Q: The target is a beta-lactamase from Campylobacterota, possibly a single domain of it: MKKLNYLFIILSSASLLLYGGEMTQRSFEATLKKCEAEDNGAACAKLYYYFISSKRAYLADLQLDKQKALYYAKKACVLNDRDGCVTAGMTLYYGDQHAGIARDKESGRGLLKKACELGQDDVCTFFLNPNF

The starting nanobody, numbered sequentially along its chain, is: QVQLVESGGGLVQAGGSLRLSCAASGYTSSILFMGWFRQAPGKEREGVAAMDLREDSTLYADSVKGRFTISRDKGKNTVYLQMDSLKPEDTATYYCAALLRISPGSYSAQWGQGTQVTVSS

Structure prediction before any mutation:
């Protein structure tokens, strides 16, 4: 009974179950286009989460890729997105040995400083102080 | 989900010492940094000392280097600020703060209520 309902829902029209994975894929592709074709910094910042999210299983051919996640966070920061600066800055500050991301405290601190120039963030409190 | 409780503040004469404590409770495995900030009346809040709990590295304001020491009690998520050779200009409200990773890519700071340190001449 329930399997037949899934089949008919898929064939006939919109359903939350039918569109859950497809909406995630459409959302990813739209976000990617905004970031890469339209230089939308907020979209680039959002891509970070697609490459580290446990929900990646709903996206075709998308694997956990912390290197790509960092790439898009850095691109977001170049495009003056505060959240991208925070994310890229923290990732570089600590590094990620398992992902092959070398620690770079100096670059990380620089991106965090830019994030704070773009707006206040609790993370930046620890890194904006000239003594830290 | 993390609460910070400071203690150890008080009144002390110049040249004296105090030790501040900050106990963290709750989801303490999410804590990346713990540190101390201070604010004197009419001044901006400033960083004093911080510890990266993942690697046990420390950072200090230039004005306190050699006089203040941050340390931790491993296993309890408690950090201490040993303040030696205190000066009247160290008078401030001292706040413990923690930097948390809430989830991958999501960070937040938590603040204690503050403890008063007064250094008389």
């Amino acid at each position: 009974m329930k399997k037949l309902n899934y089949l008919f829902i898929i064939l006939s029209s919109a359903s939350l179950l039918l569109y859950g994975g497809e909406m995630t894929q459409r959302s990813f592709e739209a976000t990617l286009k905004k970031c890469e074709a339209e230089d939308n910094g907020a979209a680039c910042a959002k891509l970070y989460y697609y490459f580290i999210s446990s929900k990646r299983a709903y996206l075709a051919d998308l694997q956990l890729d912390k290197q790509k996640a960092l790439y898009y966070a850095k691109k977001a920061c170049v495009l003056n997105d505060r959240d991208g600066c925070v994310t890229a800055g923290m990732t570089l500050y600590y590094g990620d040995q398992h992902a092959g991301i070398a620690r770079d405290k100096e670059s990380g601190r620089g991106l965090l400083k830019k994030a704070c120039e773009l707006g206040q963030d609790d993370v930046c409190t620890f890194f904006l102080n000239p003594n830290f | 989900q993390v609460q910070l409780v400071e203690s150890g503040g008080g009144l002390v004469q110049a040249g004296g010492s105090l030790r501040l404590s900050c106990a963290a409770s709750g989801y303490t495995s999410s804590i990346l940094f713990m540190g101390w900030f201070r604010q004197a009346p009419g001044k901006e809040r400033e960083g004093v000392a911080a510890m990266d709990l993942r690697e046990d590295s420390t950072l200090y304001a230039d004005s306190v280097k050699g006089r203040f020491t941050i340390s931790r009690d491993k296993g309890k998520n408690t950090v201490y600020l040993q303040m030696d050779s205190l000066k009247p200009e160290d008078t401030a409200t001292y706040y413990c703060a923690a930097l948390l990773r809430i989830s991958p890519g999501s960070y937040s700071a938590q603040w204690g209520q503050g403890t008063q340190v007064t250094v008389s001449s």

A: Nothing here has been measured; every structure and every effect on binding is a model's prediction.

Q: The binder's L59, in CDR2, rests on the target's F132, and its L99, in CDR3, on V123 and F126. Is L59N/L99E deleterious to binding?

A: Yes, severely so in the prediction, and no reliable pose emerges. Both mutations put polar groups against hydrophobic surface, and burying a glutamate is probably especially costly, though their effects cannot be separated.

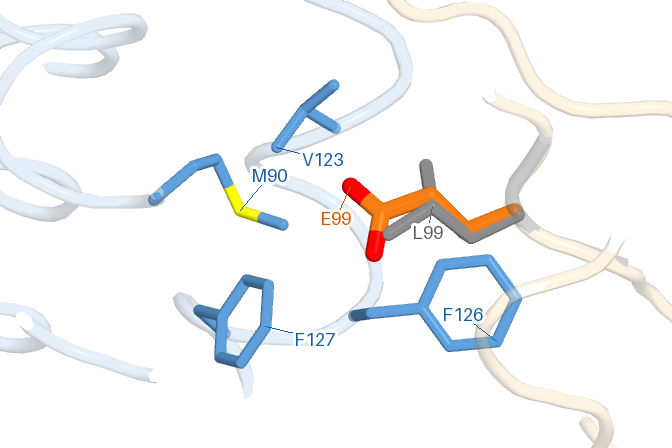
L99E, laid onto the earlier pose near the target's M90, V123, F126 and F127, with the old side chain gray, the new one orange and target residues blue. Dashes in these pictures mark polar contacts in a single prediction; the discussion ignores those that don't recur across predictions.

Q: L32 in CDR1 grazes the target's M90 and Y94, while A109 in CDR3 sits against D122. What happens to binding with L32V/A109Y?

A: It probably deteriorates sharply, again leaving no dependable pose. Tyrosine may be too large for the space alanine occupied, although shortening L32 could also contribute.

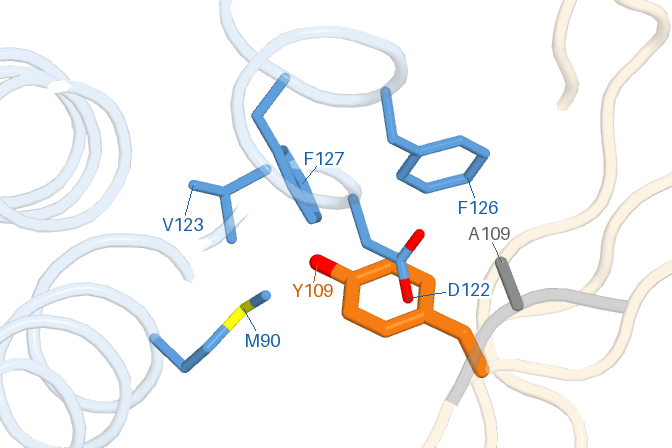
A109Y beside the target's D122, V123, F126 and F127.

Q: Y107 in CDR3 lies across the target's V86, M90 and V123, and A109 meets D122. Can I order Y107F/A109F without worrying about losing binding?

A: No, binding likely drops steeply, and the binder cannot be placed with confidence. Y107F removes only a hydroxyl, so suspicion falls on a second aromatic ring at 109, without proof.

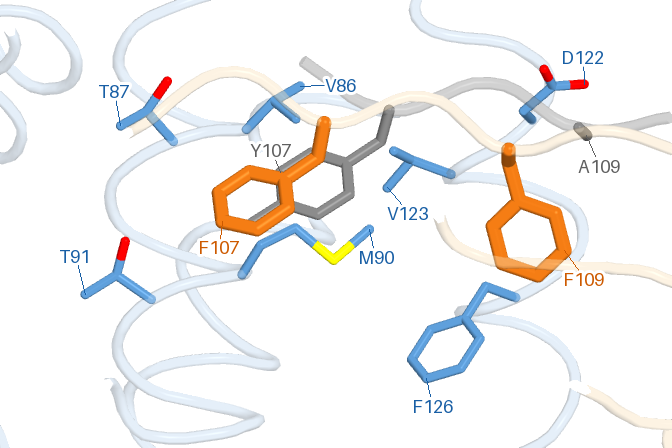
Y107F/A109F among the target's V86, M90, D122, V123 and F126.

Q: G105 in CDR3 only brushes the target's Y49 and T87. Is G105A deleterious?

A: No, it is predicted to be highly advantageous, and this design becomes the parent. A105 contacts the target's D83, and the binder's L32 now reaches F127. The methyl group plausibly fills a small gap while restricting a backbone that glycine left flexible.

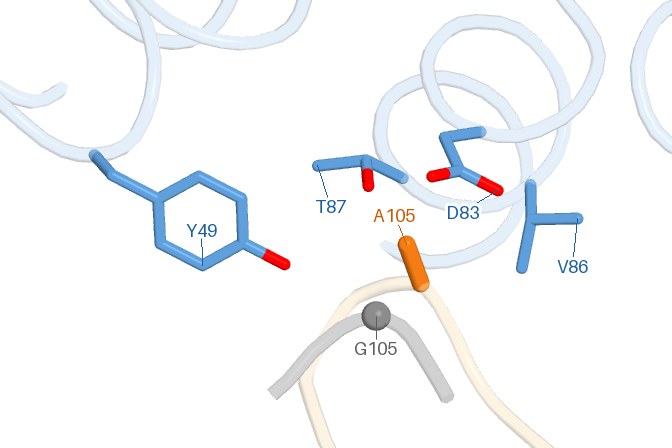
G105A near the target's Y49, D83, V86 and T87, with the old binder laid onto the new pose.

Q: A105 now touches the target's D83, and A109 lies against D122, hydrogen-bonding to it through the backbone. What does A105F/A109P do to binding?

A: Binding probably falls a long way. F105 trades D83 for the target's Y48 and Y49. P109 still touches D122, but proline has no amide hydrogen to donate, and the bond disappears. The binder's L32, L99 and P104 also lose contacts, so either mutation may have unsettled the fit.

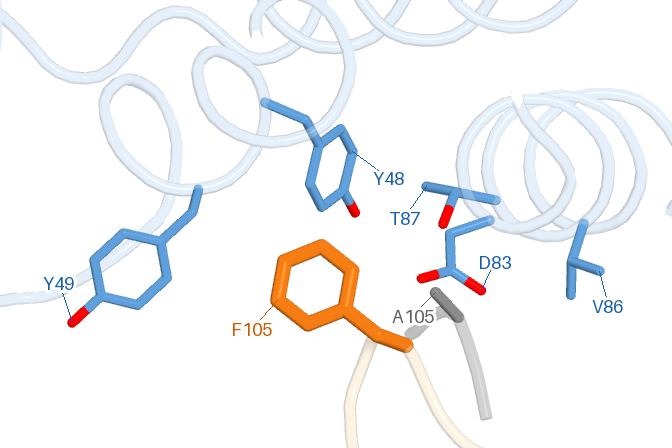
A105F with the target's Y48, Y49, D83 and T87.

Q: P104 in CDR3 leans on the target's Y48 and Y49 and makes a backbone hydrogen bond with T87, while A105 meets D83. Can I safely order P104R/A105V?

A: Yes, binding should hold steady, though the parent stays. R104 retains only Y49, and V105 keeps D83. This part of the loop seems to tolerate some change, including a slightly larger residue at 105.

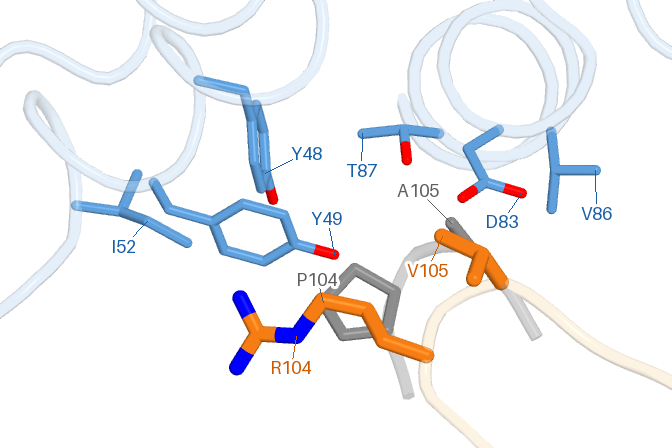
P104R/A105V near the target's Y48, Y49, D83 and T87.

Q: E55 in CDR2 forms a salt bridge with the target's R103. Is E55R deleterious?

A: No, it is predicted to be neutral, and is not carried forward. R55 lies against the target's Y94 and R103, bringing two positive charges close together. The added packing may offset that, or an exposed salt bridge may be worth little.

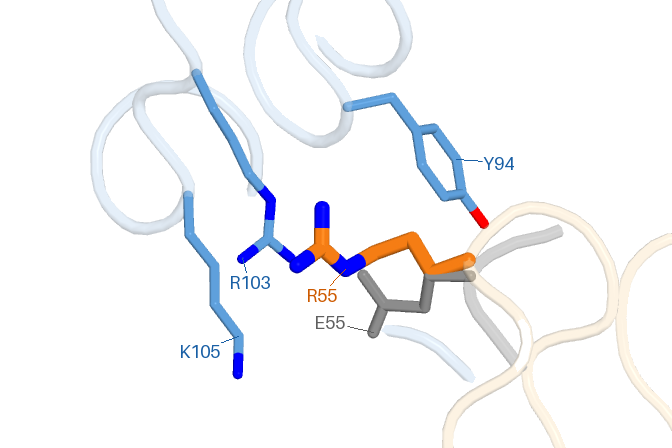
E55R beside the target's Y94, R103 and K105.

Q: In CDR3, S108 hardly touches the target's D122, while A109 packs against it and bonds to it through the backbone. What happens with S108K/A109V?

A: Binding probably improves, and this is the new parent. V109 reaches the target's T125 and F126 as well as D122, and the binder's A50 gains F126, although backbone bonds from 109 to D122 and from Y107 to Q120 drop out. K108 remains peripheral. Valine's fuller packing is a plausible cause, but lysine near an acidic residue might help too.

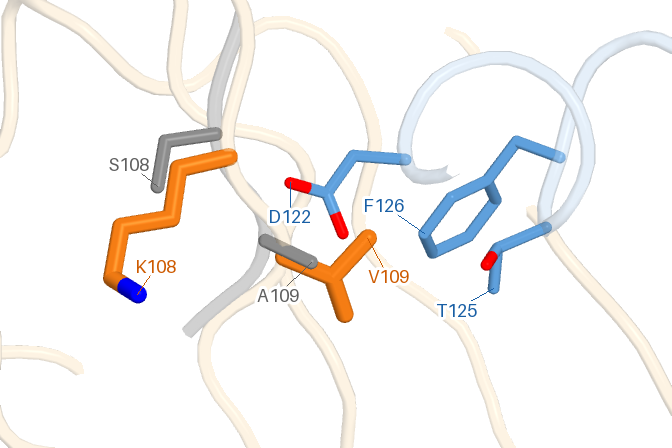
S108K/A109V against the target's D122, T125 and F126.

Q: A50 in CDR2 touches the target's F126 and F132. Can I order A50Y without risking binding?

A: No, binding likely drops. Y50 meets the same two rings, but the binder's F37 loses F132 and its L32 loses F127, even as V109 recovers the bond to D122. The larger side chain probably crowds its neighbors off the target.

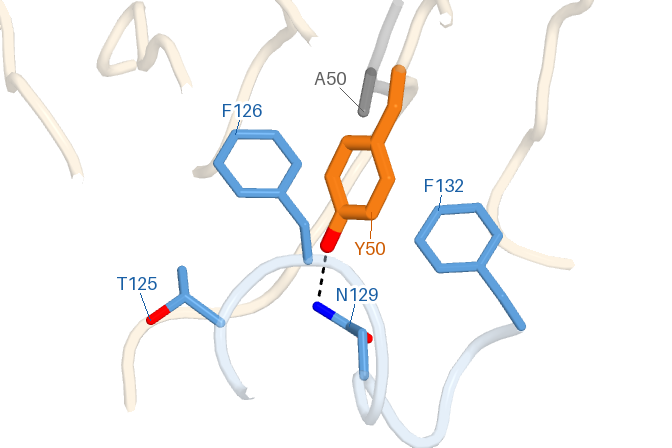
A50Y near the target's T125, F126, N129 and F132.

Q: L32 rests on the target's Y94 and F127, and E55 pairs with R103. Is L32I/E55R deleterious?

A: No, the prediction is neutral, so the parent stands. I32 keeps F127 but gives up Y94, and R55 again settles against Y94 and the like-charged R103. Swapping leucine for its isomer appears to matter little here.

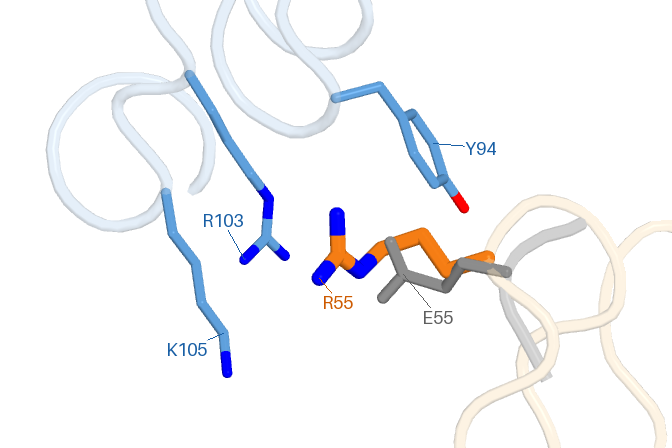
E55R with the target's Y94, R103 and K105.

Q: F33 in CDR1 packs against the target's F126 and F127, and E55 bridges to R103. How does binding respond to F33A/E55L?

A: It probably deteriorates badly. A33 keeps only F126, and the pose shifts, taking L55 over to the target's I52, K66 and T91 and rearranging the framework contacts. Since 55 can lose its salt bridge harmlessly, the missing ring at 33 is the likelier cause, though leucine may share the blame.

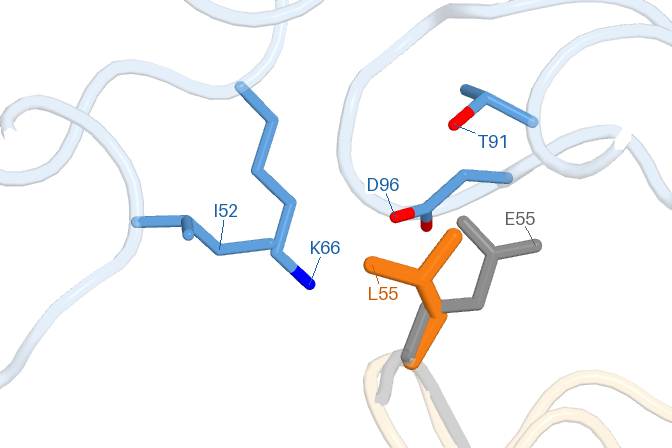
E55L near the target's I52, K66 and T91, with the old binder laid onto the new pose.

Q: In this parent, E55 still pairs with the target's R103. Can I order E55R alone without losing binding?

A: Yes, binding should stay level, and the parent keeps its glutamate. R55 once more lies on Y94 and R103, and the binder's Y107 regains its backbone bond to Q120. A negative charge at 55 looks dispensable.

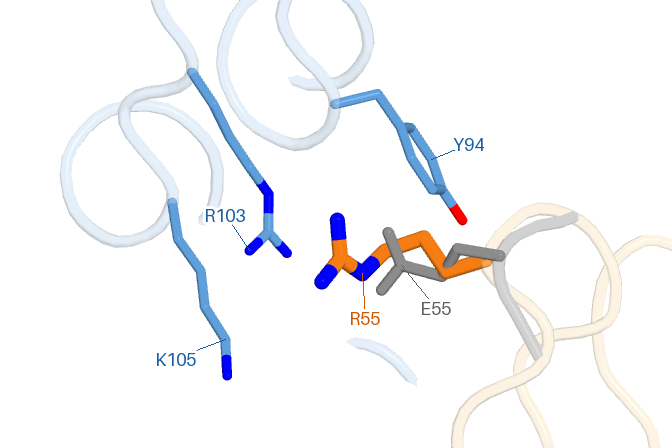
E55R alongside the target's Y94, R103 and K105.

Q: F33 and L99 both press on the target's F126 and F127, with L99 also touching D122. Is F33L/L99I deleterious?

A: Yes, strongly, according to the prediction. L33 loses F127, I99 loses D122, and the binder's L32 also leaves F127. New polar contacts, including a salt bridge from the binder's D52 to R103, do not compensate. Both residues remain hydrophobic, which suggests that this patch demands a particular shape as well.

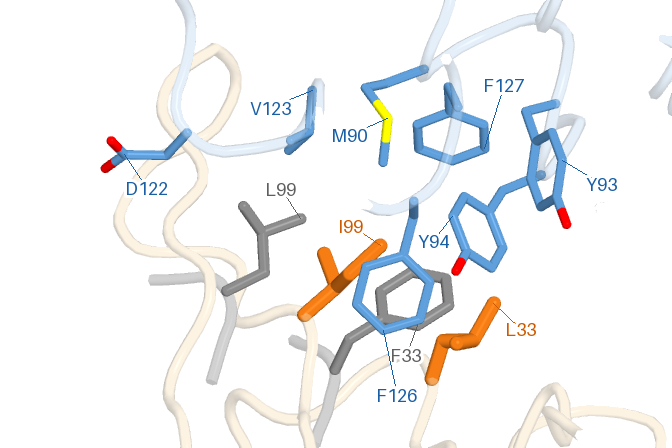
F33L/L99I around the target's Y94, D122, F126 and F127.

Q: In CDR1, S29 has no consistent contact with the target, while L32 rests on its Y94 and F127. What happens with S29F/L32I?

A: Binding probably improves, making this the parent. Yet F29 has no consistent contact either, and I32 only skims Y94 and F127, so the contacts do not explain the gain. An effect on the loop's own shape is conceivable.

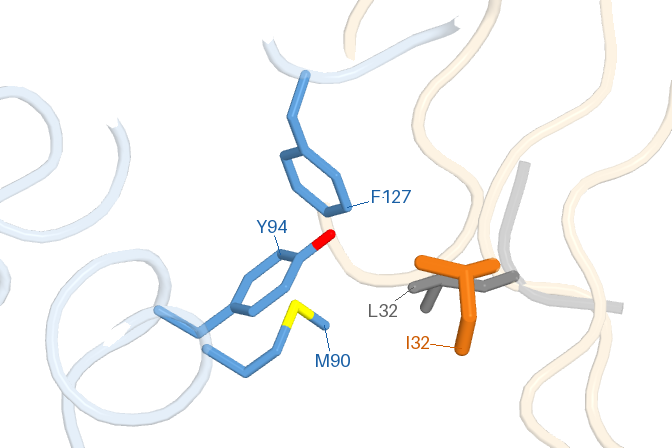
L32I near the target's M90, Y94 and F127.

Q: M34 in CDR1 just grazes the target's F126, and R54 in CDR2 lies on Y94. Can I order M34Q/R54Q without worry?

A: Yes, binding should hold, with no gain to carry forward. Both glutamines reproduce the old contacts, suggesting that lying against Y94 does not require arginine's charge.

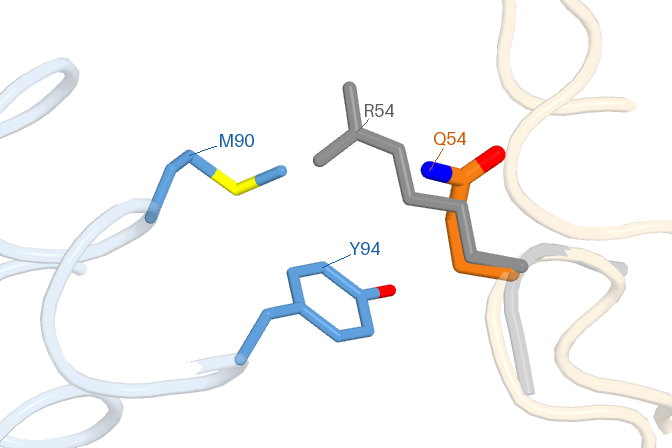
R54Q beside the target's M90 and Y94.

Q: D52 in CDR2 touches and hydrogen-bonds to the target's Y94, and E55 now forms salt bridges with R103 and K105. Is D52H/E55W deleterious?

A: Yes, a large loss is predicted. H52 preserves both interactions with Y94, while W55 exchanges the salt bridges for packing on Y93, Y94 and R103. Arginine was tolerated at 55, so those bridges alone are an unlikely explanation. Two rings may crowd this spot, or removing both acids near a basic patch may be too much.

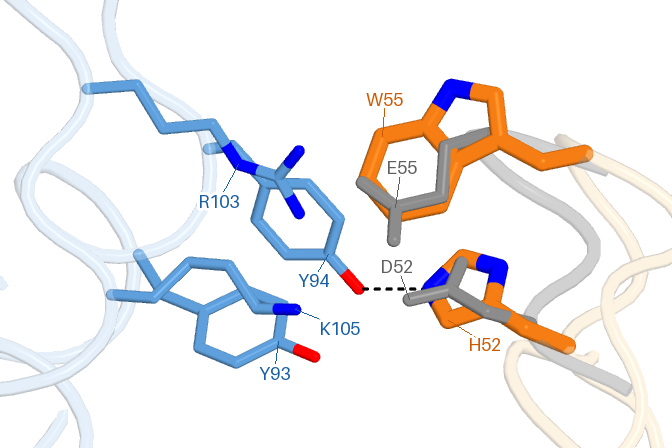
D52H/E55W among the target's Y93, Y94, R103 and K105.

Q: R54 rests on the target's Y94, and A105 on D83. What happens to binding with R54L/A105Y?

A: It probably deteriorates, and the parent stays. L54 and Y105 keep the same partners, so contacts offer little explanation. Both designs with an aromatic residue at 105 fare worse, hinting at limited room, but each carries a second mutation.

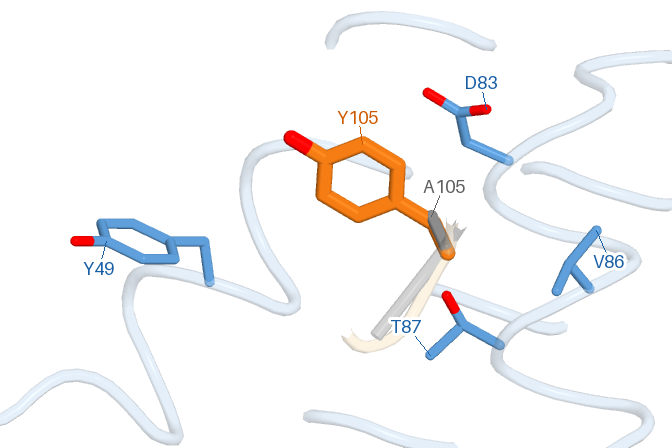
A105Y near the target's Y49, D83, V86 and T87.

Q: Which design comes out best overall?

A: The one carrying S29F/L32I/G105A/S108K/A109V, with a confidently modelled interface and far better predicted binding than the start: QVQLVESGGGLVQAGGSLRLSCAASGYTFSIIFMGWFRQAPGKEREGVAAMDLREDSTLYADSVKGRFTISRDKGKNTVYLQMDSLKPEDTATYYCAALLRISPASYKVQWGQGTQVTVSS

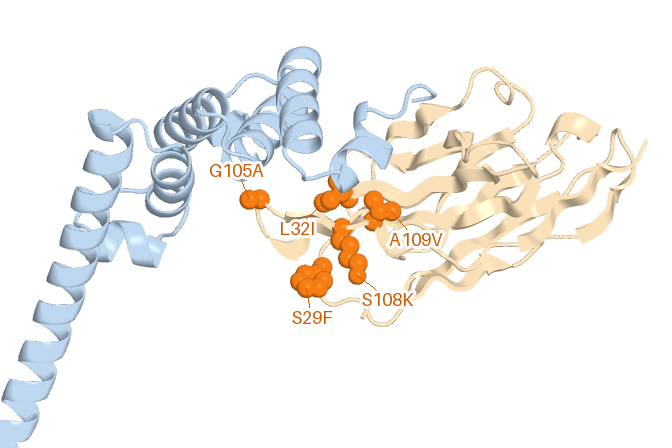
The final complex, with the target pale blue, the binder pale orange and side chains that differ from the start as orange spheres.

Q: What does this target want from a binder?

A: The predictions favor close hydrophobic cover of its F126, F127 and F132, supplied by the binder's F33, F37, A50, L59, A97 and L99. Beside that core, Y107 covers the target's V86, M90 and V123, and the framework's W111 rests on T125. In CDR2, D52 hydrogen-bonds to the target's Y94, while 54 accepts glutamine and 55 either glutamate or arginine.

The predictions also favor small additions in CDR3: alanine at 105 against the target's D83, the clearest single gain, and valine at 109 against D122 and T125, which arrives together with K108. F29 and I32 help as a pair, for unclear reasons.

Avoid tyrosine at 50. On the weaker evidence of paired mutations, also avoid aromatic rings at 105 or 109, proline at 109, smaller residues at 33, polar residues at 59 and 99, isoleucine at 99, and rings at both 52 and 55.